Engineer: A phenylalanine sits between an arginine and a lysine in a loop of our target, a RelE/StbE family addiction module toxin from Gammaproteobacteria incertae sedis. The binder is a nanobody, numbered sequentially rather than by an antibody scheme.

Target: MAWKIKFSARLKKDFRRIGAQQLLKIKAYLEKVKALDNPRKLGKPLKSRFKGLWRYRVGDYRLVCEIQDQDLIVLVVRVASRKEVYNR

Starting nanobody: QVQLQESGGGLVQAGGSLRLSCAASGTDSGFYLMGWYRQAPGKQREWVAGILTTGRLNYADFVKGRFTISRDNAKNTVFLQMNSLKPEDTAVYYCNREKPGTSPDDGPWGKGTQVTVSS

A model of the two together, with the target as the first chain:
């Protein structure tokens, strides 16, 4: 069974802040995640009030995802700058 | 901008129950946690429970199954069912909408609803 990457419809605002070169890096990274037997071999879990979400780091950005094991989907729900305000 | 309104607080005897509501209005976009926080006099505001946009529920450890968060998406409303209340639960309860990677201090906060638990 192969994993699929999907993007939440709610990402529209997030994508407006990202340049084309950074989008290419994000897409290339997600192809690596898609190729893994276990998408959790990269990235780290979020904790506390955001427990259940997964985070990947790509350059200056963080990809917040929900990994849906039953459907084999890595759902990207947010793309945010890794500035200190966002790195809690 | 999202505007939040809490309701359902009140005075209740220890062991009793209350159901808090948080109605959201205004512009609503992105992925977020709709969360409940509380603040007792002289104490810092603390997180209680939250529901993610995907429906996942998370609770602070002190809740210990006494509170249940739920959501009515049709009405854009989040509820906190509070059972087995203790005097230590006395606080103003706030709801907040928080995005991953930001501080809860940045969110839209409601005005709060007072919960008072008498012994």
């Amino acid at each position: 069974m192969a994993w699929k990457i999907k993007f939440s419809a709610r990402l529209k605002k997030d994508f407006r802040r990202i340049g084309a070169q950074q989008l290419l890096k994000i897409k290339a990274y997600l192809e690596k995640v898609k190729a893994l037997d276990n998408p959790r071999k990269l990235g780290k879990p979020l904790k506390s009030r955001f427990k259940g979400l997964w985070r990947y780091r790509v350059g200056d950005y963080r990809l917040v995802c929900e990994i849906q094991d039953q459907d084999l989907i890595v759902l990207v729900v947010r793309v945010a700058s890794r500035k200190e305000v966002y790195n809690r | 901008q999202v505007q939040l309104q809490e309701s359902g607080g009140g005075l209740v005897q220890a062991g009793g129950s209350l159901r808090l509501s948080c109605a959201a209005s205004g512009t609503d976009s992105g992925f977020y946690l709709m969360g409940w926080y509380r603040q007792a006099p002289g104490k810092q505001r603390e997180w209680v429970a939250g529901i993610l946009t995907t429906g996942r529920l998370n609770y602070a450890d002190f809740v210990k199954g006494r509170f249940t968060i739920s959501r009515d998406n049709a009405k854009n409303t989040v509820f906190l069912q509070m059972n087995s209340l203790k005097p230590e639960d006395t606080a103003v309860y706030y709801c907040n909408r928080e995005k991953p990677g930001t501080s809860p201090d940045d969110g839209p906060w409601g005005k709060g609803t007072q919960v008072t638990v008498s012994s």

Analyst: That is target Phe50, flanked by Arg49 and Lys51, with strand residues Leu53, Glu66, Val77 and Arg78 also in the site. All structures and binding changes here are computed, not measured.

Engineer: Each variant mutates the parent sequence, the best binder so far. Does Leu52Phe in CDR2 do anything to binding at all?

Analyst: Yes, it is predicted to strengthen it. Both side chains rest against target Phe50 and Leu53, but the larger aromatic ring probably covers that hydrophobic patch better. This becomes the parent sequence.

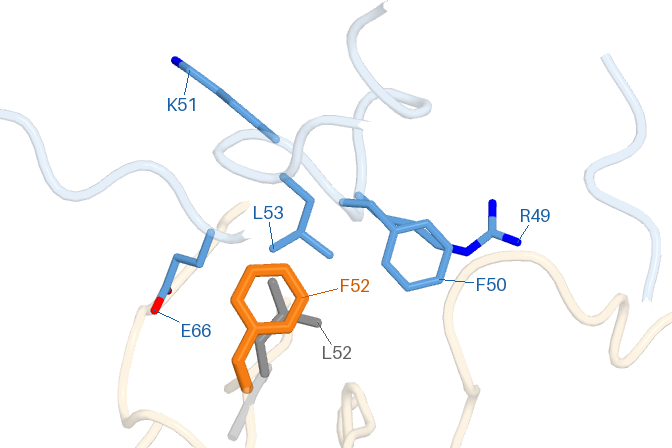
Leu52Phe beside target Phe50 and Leu53, with the old side chain gray, the new one orange and target residues blue. Only one of the repeated predictions is pictured each time, with dashes for its possible hydrogen bonds; the text goes by what most predictions agree on, which may be fewer bonds.

Engineer: Consider Gly30Tyr in CDR1 with Pro100Met in CDR3. Do they raise, lower or preserve binding?

Analyst: They lower predicted binding sharply, leaving no reliable pose. In the parent sequence, Gly30's backbone hydrogen-bonds to target Arg10, while Pro100 contacts Phe50 and Leu53 and makes a backbone hydrogen bond to Arg78. Either mutation could disturb its loop's shape.

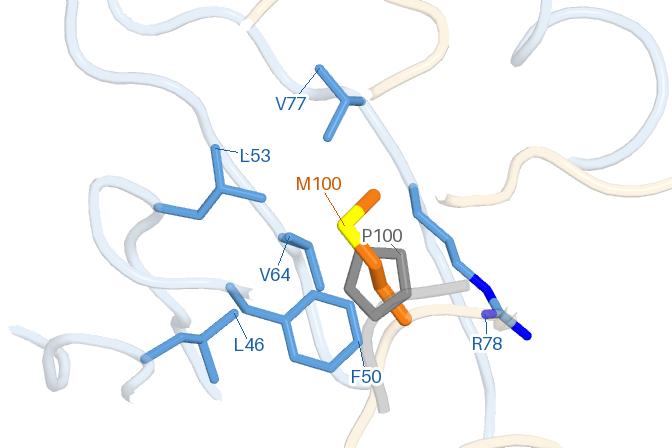
Pro100Met with target Phe50, Leu53 and Arg78.

Engineer: Would Phe52Asp, Thr54Lys and Asn58Tyr, all in CDR2, leave it binding any differently?

Analyst: Yes, far more weakly in the prediction, with no trustworthy placement. They put a charge at the hydrophobic patch, replace a hydrogen-bond partner of target Glu66, and remove the asparagine that bonds to the backbone of target Arg49 and Lys51. Their effects can't be separated.

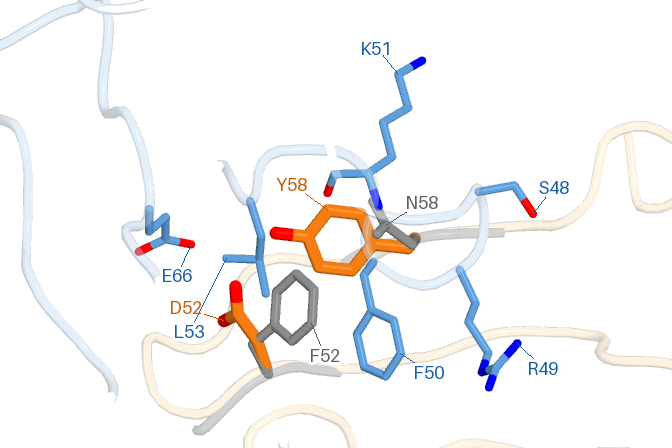
Asn58Tyr and Phe52Asp, overlaid on the parent pose, near target Arg49, Phe50, Lys51 and Leu53.

Engineer: Are Leu33Ile, Leu57Ile and Thr102Ser, one in each CDR, likely to hurt the interaction?

Analyst: No, they should help, according to the prediction. Thr102 only grazes the target, whereas Ser102 hydrogen-bonds to Arg78 and makes a backbone hydrogen bond with Arg49. Ile33 keeps target Phe50 but lets go of Arg49, and binder position 57 has no lasting contact either way. The new bonds are a plausible cause, though nothing isolates them. All three carry forward.

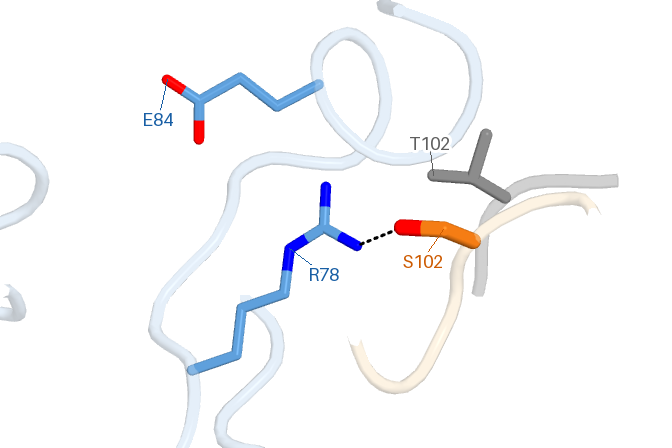
Thr102Ser near target Arg78 and Glu84.

Engineer: Should I expect Ser102Glu to boost binding?

Analyst: No, expect essentially no change. Glutamate forms a salt bridge with target Arg78, but both serine hydrogen bonds go, as does binder Pro100's backbone bond to Arg78. The trade looks even, and serine stays.

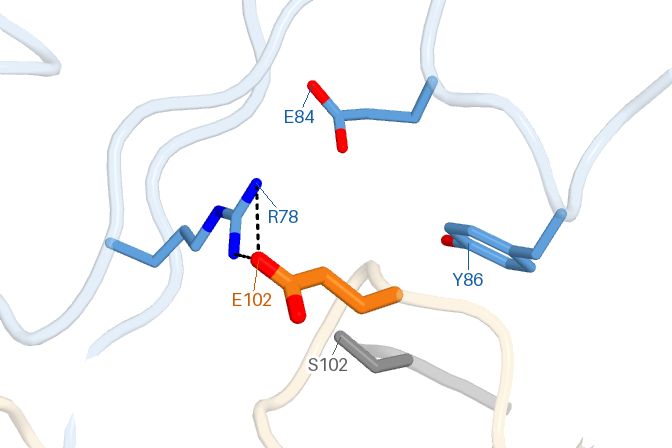
Ser102Glu with target Arg78, Glu84 and Tyr86.

Engineer: What would you anticipate from Thr54Lys with Asp106Val in CDR3?

Analyst: A predicted decline. Lysine might seem suited to target Glu66, yet it only lies against it, losing threonine's hydrogen bond, and binder Arg56 loses its salt bridge to that glutamate. Val106 brushes target Arg49, where aspartate had no steady contact. The disruption around Glu66 is the likelier cause.

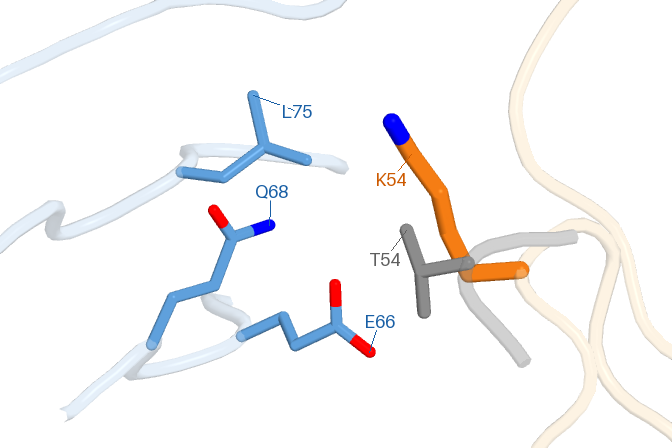
Thr54Lys near target Glu66, Gln68 and Leu75.

Engineer: Does Phe52Asn do anything to binding?

Analyst: Yes, it greatly weakens predicted binding. Phenylalanine lies against target Phe50, Leu53 and Glu66, while asparagine hardly reaches the last two and misses Phe50. A small polar group apparently cannot cover this patch.

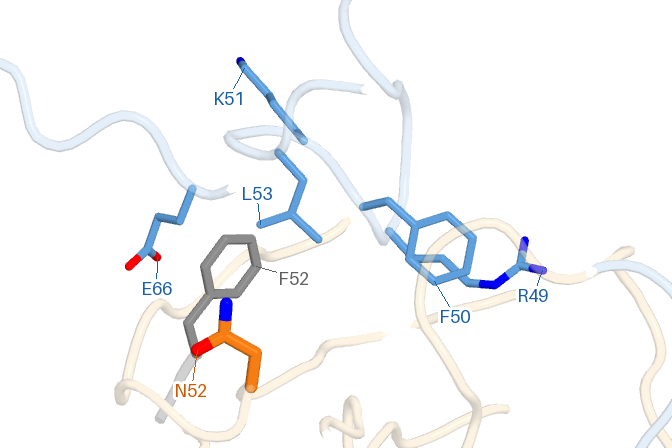
Phe52Asn with target Phe50, Leu53 and Glu66.

Engineer: Consider Asn58Trp. Does it raise, lower or preserve binding?

Analyst: It lowers it drastically in the model, and no convincing pose remains. Asparagine's compact amide hydrogen-bonds to the backbone of target Arg49 and Lys51, and a bulky indole probably cannot reproduce that fit.

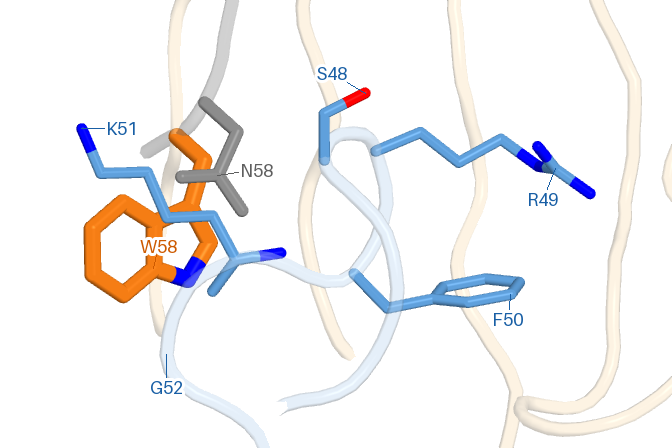
Asn58Trp beside the target loop from Ser48 to Gly52.

Engineer: Would Ser29Glu and Gly30Ala in CDR1, plus Phe52Leu, leave it binding any differently?

Analyst: Yes, much more weakly, as modelled. Glu29 loses serine's contact with target Arg10, which Ala30, like glycine, only skims. Leu52 keeps target Leu53 but drops Phe50 and Glu66. That fits the earlier preference for phenylalanine, though the CDR1 mutations may contribute.

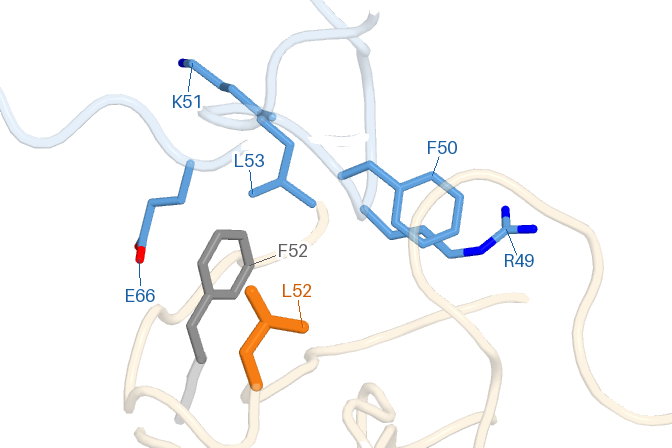
Phe52Leu near target Phe50, Leu53 and Glu66.

Engineer: Are Gly30Ser and Pro100Val likely to hurt?

Analyst: No, the predicted interaction stays about the same. Ser30 still just grazes target Arg10. Val100 keeps proline's contacts with Phe50, Leu53 and Arg78 and adds Val64, so a compact hydrophobic substitute seems acceptable. Meanwhile binder Tyr32 takes over from Phe31 against target Leu53 and Val77. Neither mutation is kept.

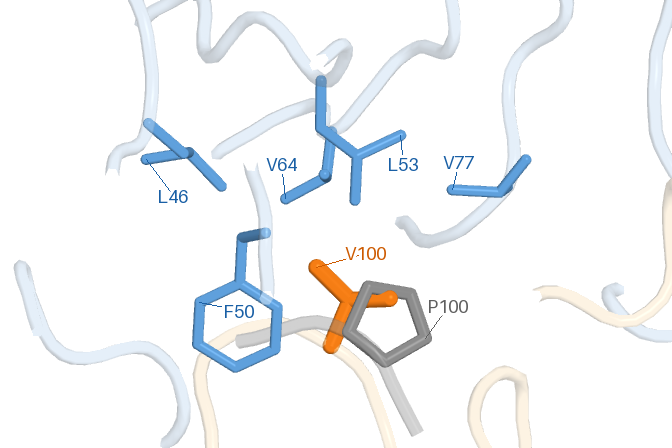
Pro100Val among target Phe50, Leu53 and Val64.

Engineer: Should I expect Phe31Met in CDR1 to boost binding?

Analyst: No, expect a steep decline. Phenylalanine spans target Leu53 and Val77, but methionine holds only Val77, and binder Glu98 and Pro100 lose their packing with target Phe50. Hydrophobicity alone seems insufficient without a broad ring.

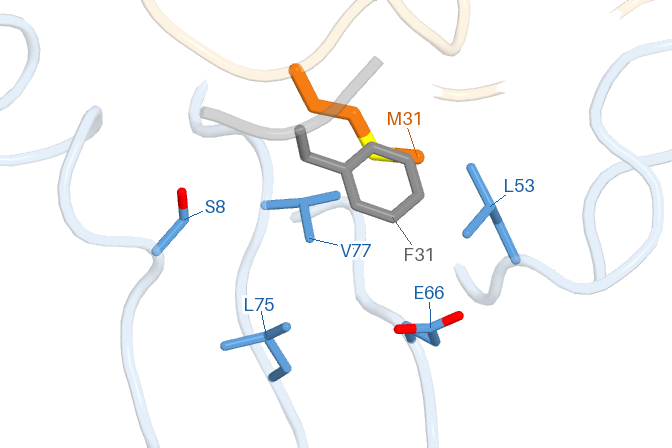
Phe31Met with target Leu53 and Val77.

Engineer: What would you anticipate from Phe31Trp with Ser102Asp?

Analyst: Essentially no predicted change. Tryptophan keeps both target Leu53 and Val77 and adds a hydrogen bond to Glu66. Aspartate swaps serine's hydrogen bonds for a salt bridge to target Arg78, much as glutamate does. Both appear tolerated, but the parent sequence stands.

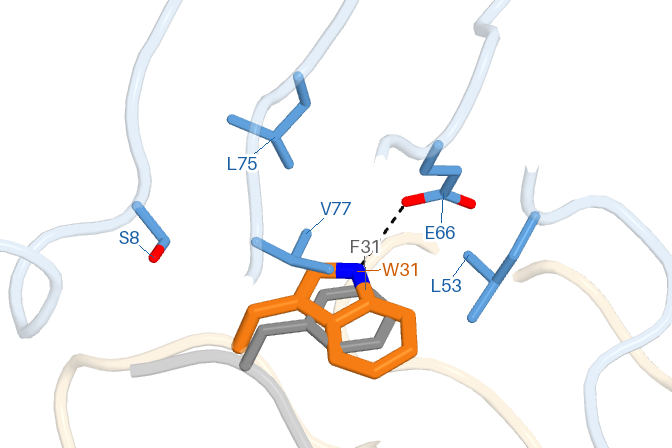
Phe31Trp near target Leu53, Glu66 and Val77.

Engineer: Do Ser29Ala, Asn58Phe and Gly107Phe do anything to binding?

Analyst: Yes, they weaken it severely in the prediction, which finds no dependable pose. In the parent sequence Ser29 touches target Arg10, and Gly107 in CDR3 has no steady contact. Phe58 cannot make asparagine's hydrogen bonds to the target backbone, making it the chief suspect, though not an isolated one.

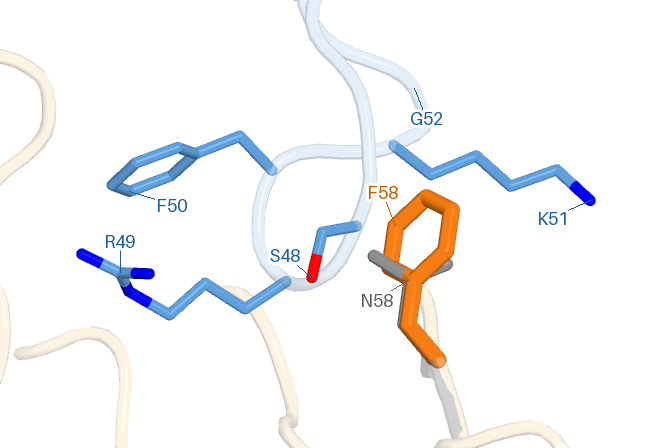
Asn58Phe, overlaid on the parent pose, beside target Arg49, Phe50 and Lys51.

Engineer: Consider Lys99Ala and Asp106Ser in CDR3. Do they raise, lower or preserve binding?

Analyst: They raise predicted binding, and both carry forward. Binder position 99 only brushes target Phe50 before and after, and 106 has no steady contact. Binder Pro100 shifts from Phe50 and Leu53 toward Arg78. The contacts don't clearly explain the gain, though removing a lysine near a positively charged surface may help.

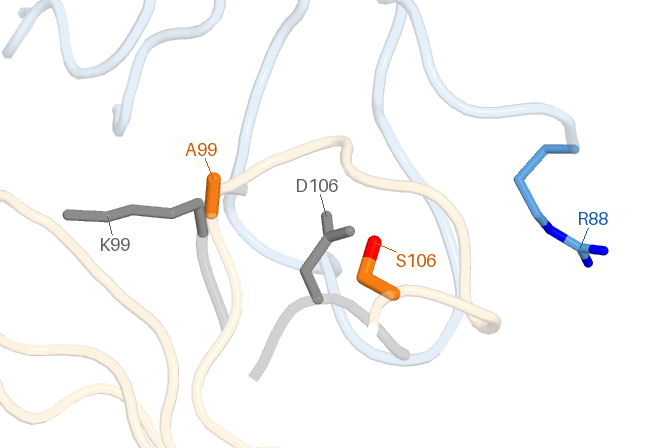
Lys99Ala and Asp106Ser with target Arg88.

Engineer: Would Ser29Met leave it binding any differently?

Analyst: Yes, far more weakly, by prediction. Serine lightly touches target Ala9 and Arg10, while methionine makes no lasting contact. Elsewhere binder Phe31 leaves target Val77 for Ala9, and Trp47 and Asn58 lose packing with Ser48 and Lys51. The longer side chain may shift how the binder sits.

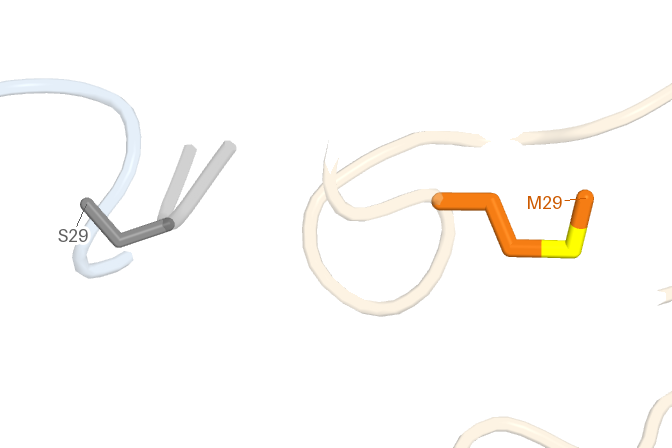
Ser29Met, with the old binder overlaid on the new pose and no target residue near enough to draw.

Engineer: Are Phe31Leu, Thr54Glu and Asn58Met likely to hurt?

Analyst: Yes, a large loss is predicted, with no credible pose. They remove the ring on target Leu53 and Val77, put a like charge beside Glu66, and give up a hydrogen bond to Lys51's backbone. Any of these could matter.

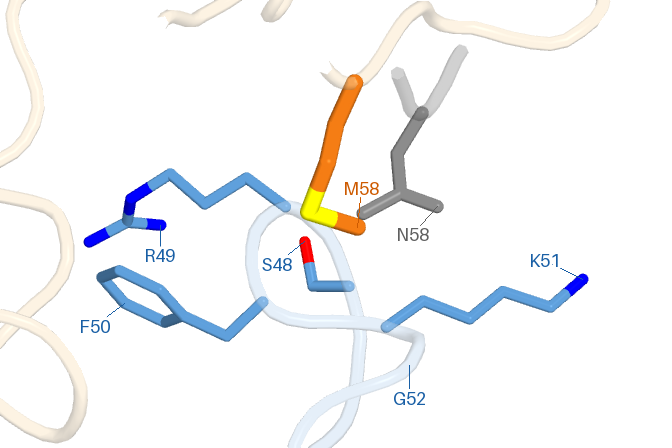
Asn58Met beside target Arg49, Phe50 and Lys51.

Engineer: Should I expect Asn58Leu, Pro100Gly and Gly101Ser to boost binding?

Analyst: No, expect a major decline, with the placement uncertain. Leucine resembles asparagine in size but lacks its amide for bonding to target Lys51. In the parent sequence Pro100 rests on target Val77 and Arg78, and Gly101 pairs backbone to backbone with Tyr86, so changing both may also reshape CDR3.

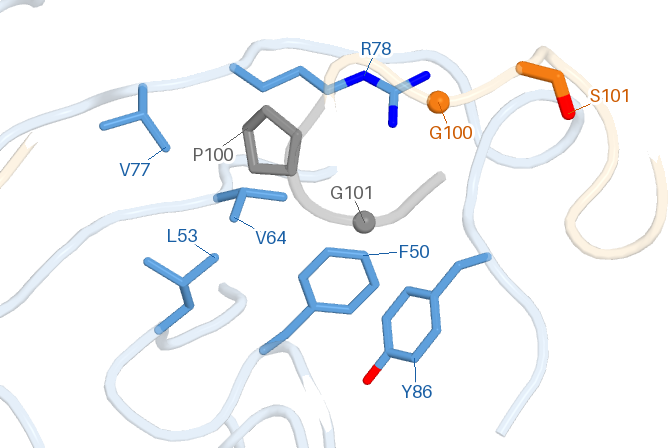
Pro100Gly and Gly101Ser, overlaid on the parent pose, near target Val77, Arg78 and Tyr86.

Engineer: What would you anticipate from Asp28Glu with Phe31Leu, both in CDR1?

Analyst: A large predicted decline. Glu28 loses aspartate's faint contact with target Arg10, and Leu31 keeps Val77 but loses Leu53. The resemblance to Phe31Met points toward the missing ring, without ruling out Glu28.

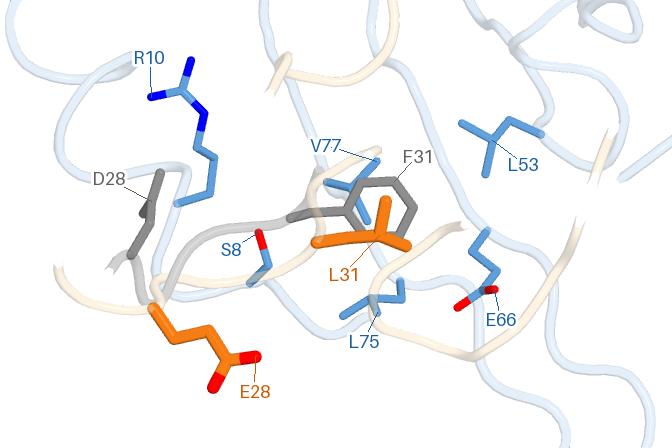
Phe31Leu and Asp28Glu with target Arg10, Leu53 and Val77.

Engineer: Which design comes out best overall?

Analyst: The one carrying Leu33Ile, Leu52Phe, Leu57Ile, Lys99Ala, Thr102Ser and Asp106Ser. It is predicted to bind far better than the start, with a confidently modelled interface.

Its sequence: QVQLQESGGGLVQAGGSLRLSCAASGTDSGFYIMGWYRQAPGKQREWVAGIFTTGRINYADFVKGRFTISRDNAKNTVFLQMNSLKPEDTAVYYCNREAPGSSPDSGPWGKGTQVTVSS

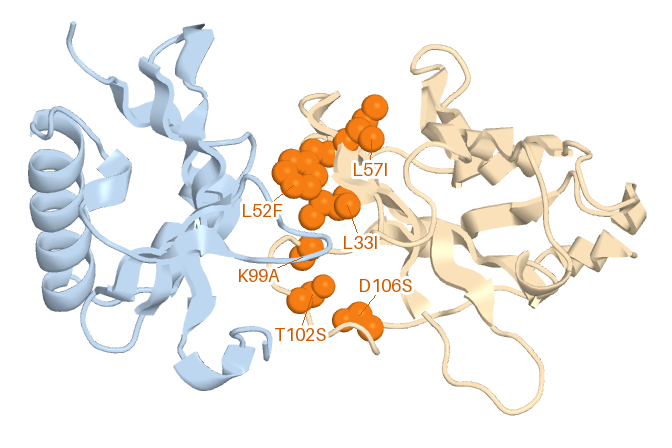
The final complex, with the target pale blue, the binder pale orange and side chains that differ from the start as orange spheres.

Engineer: So what does this target want from a binder?

Analyst: The predictions favor aromatic rings on its hydrophobic patch: binder Phe52 on target Phe50 and Leu53, and Phe31, or perhaps tryptophan, across Leu53 and Val77. Around them they favor small hydrogen-bonding side chains, with Asn58 at the target loop's backbone and Thr54 at Glu66. Binder Arg56 and Glu98 form salt bridges with target Glu66 and Arg49, though neither is varied.

In CDR3 they favor compact proline or valine at 100, with Gly101 against target Tyr86. Serine suits 102, where an acid gains nothing, and Ala99 and Ser106 are favored as a pair.

They argue against nonaromatic residues at binder positions 31 and 52, bulky or hydrophobic ones at 58, a long side chain at 29 and, less certainly, a charge at 54.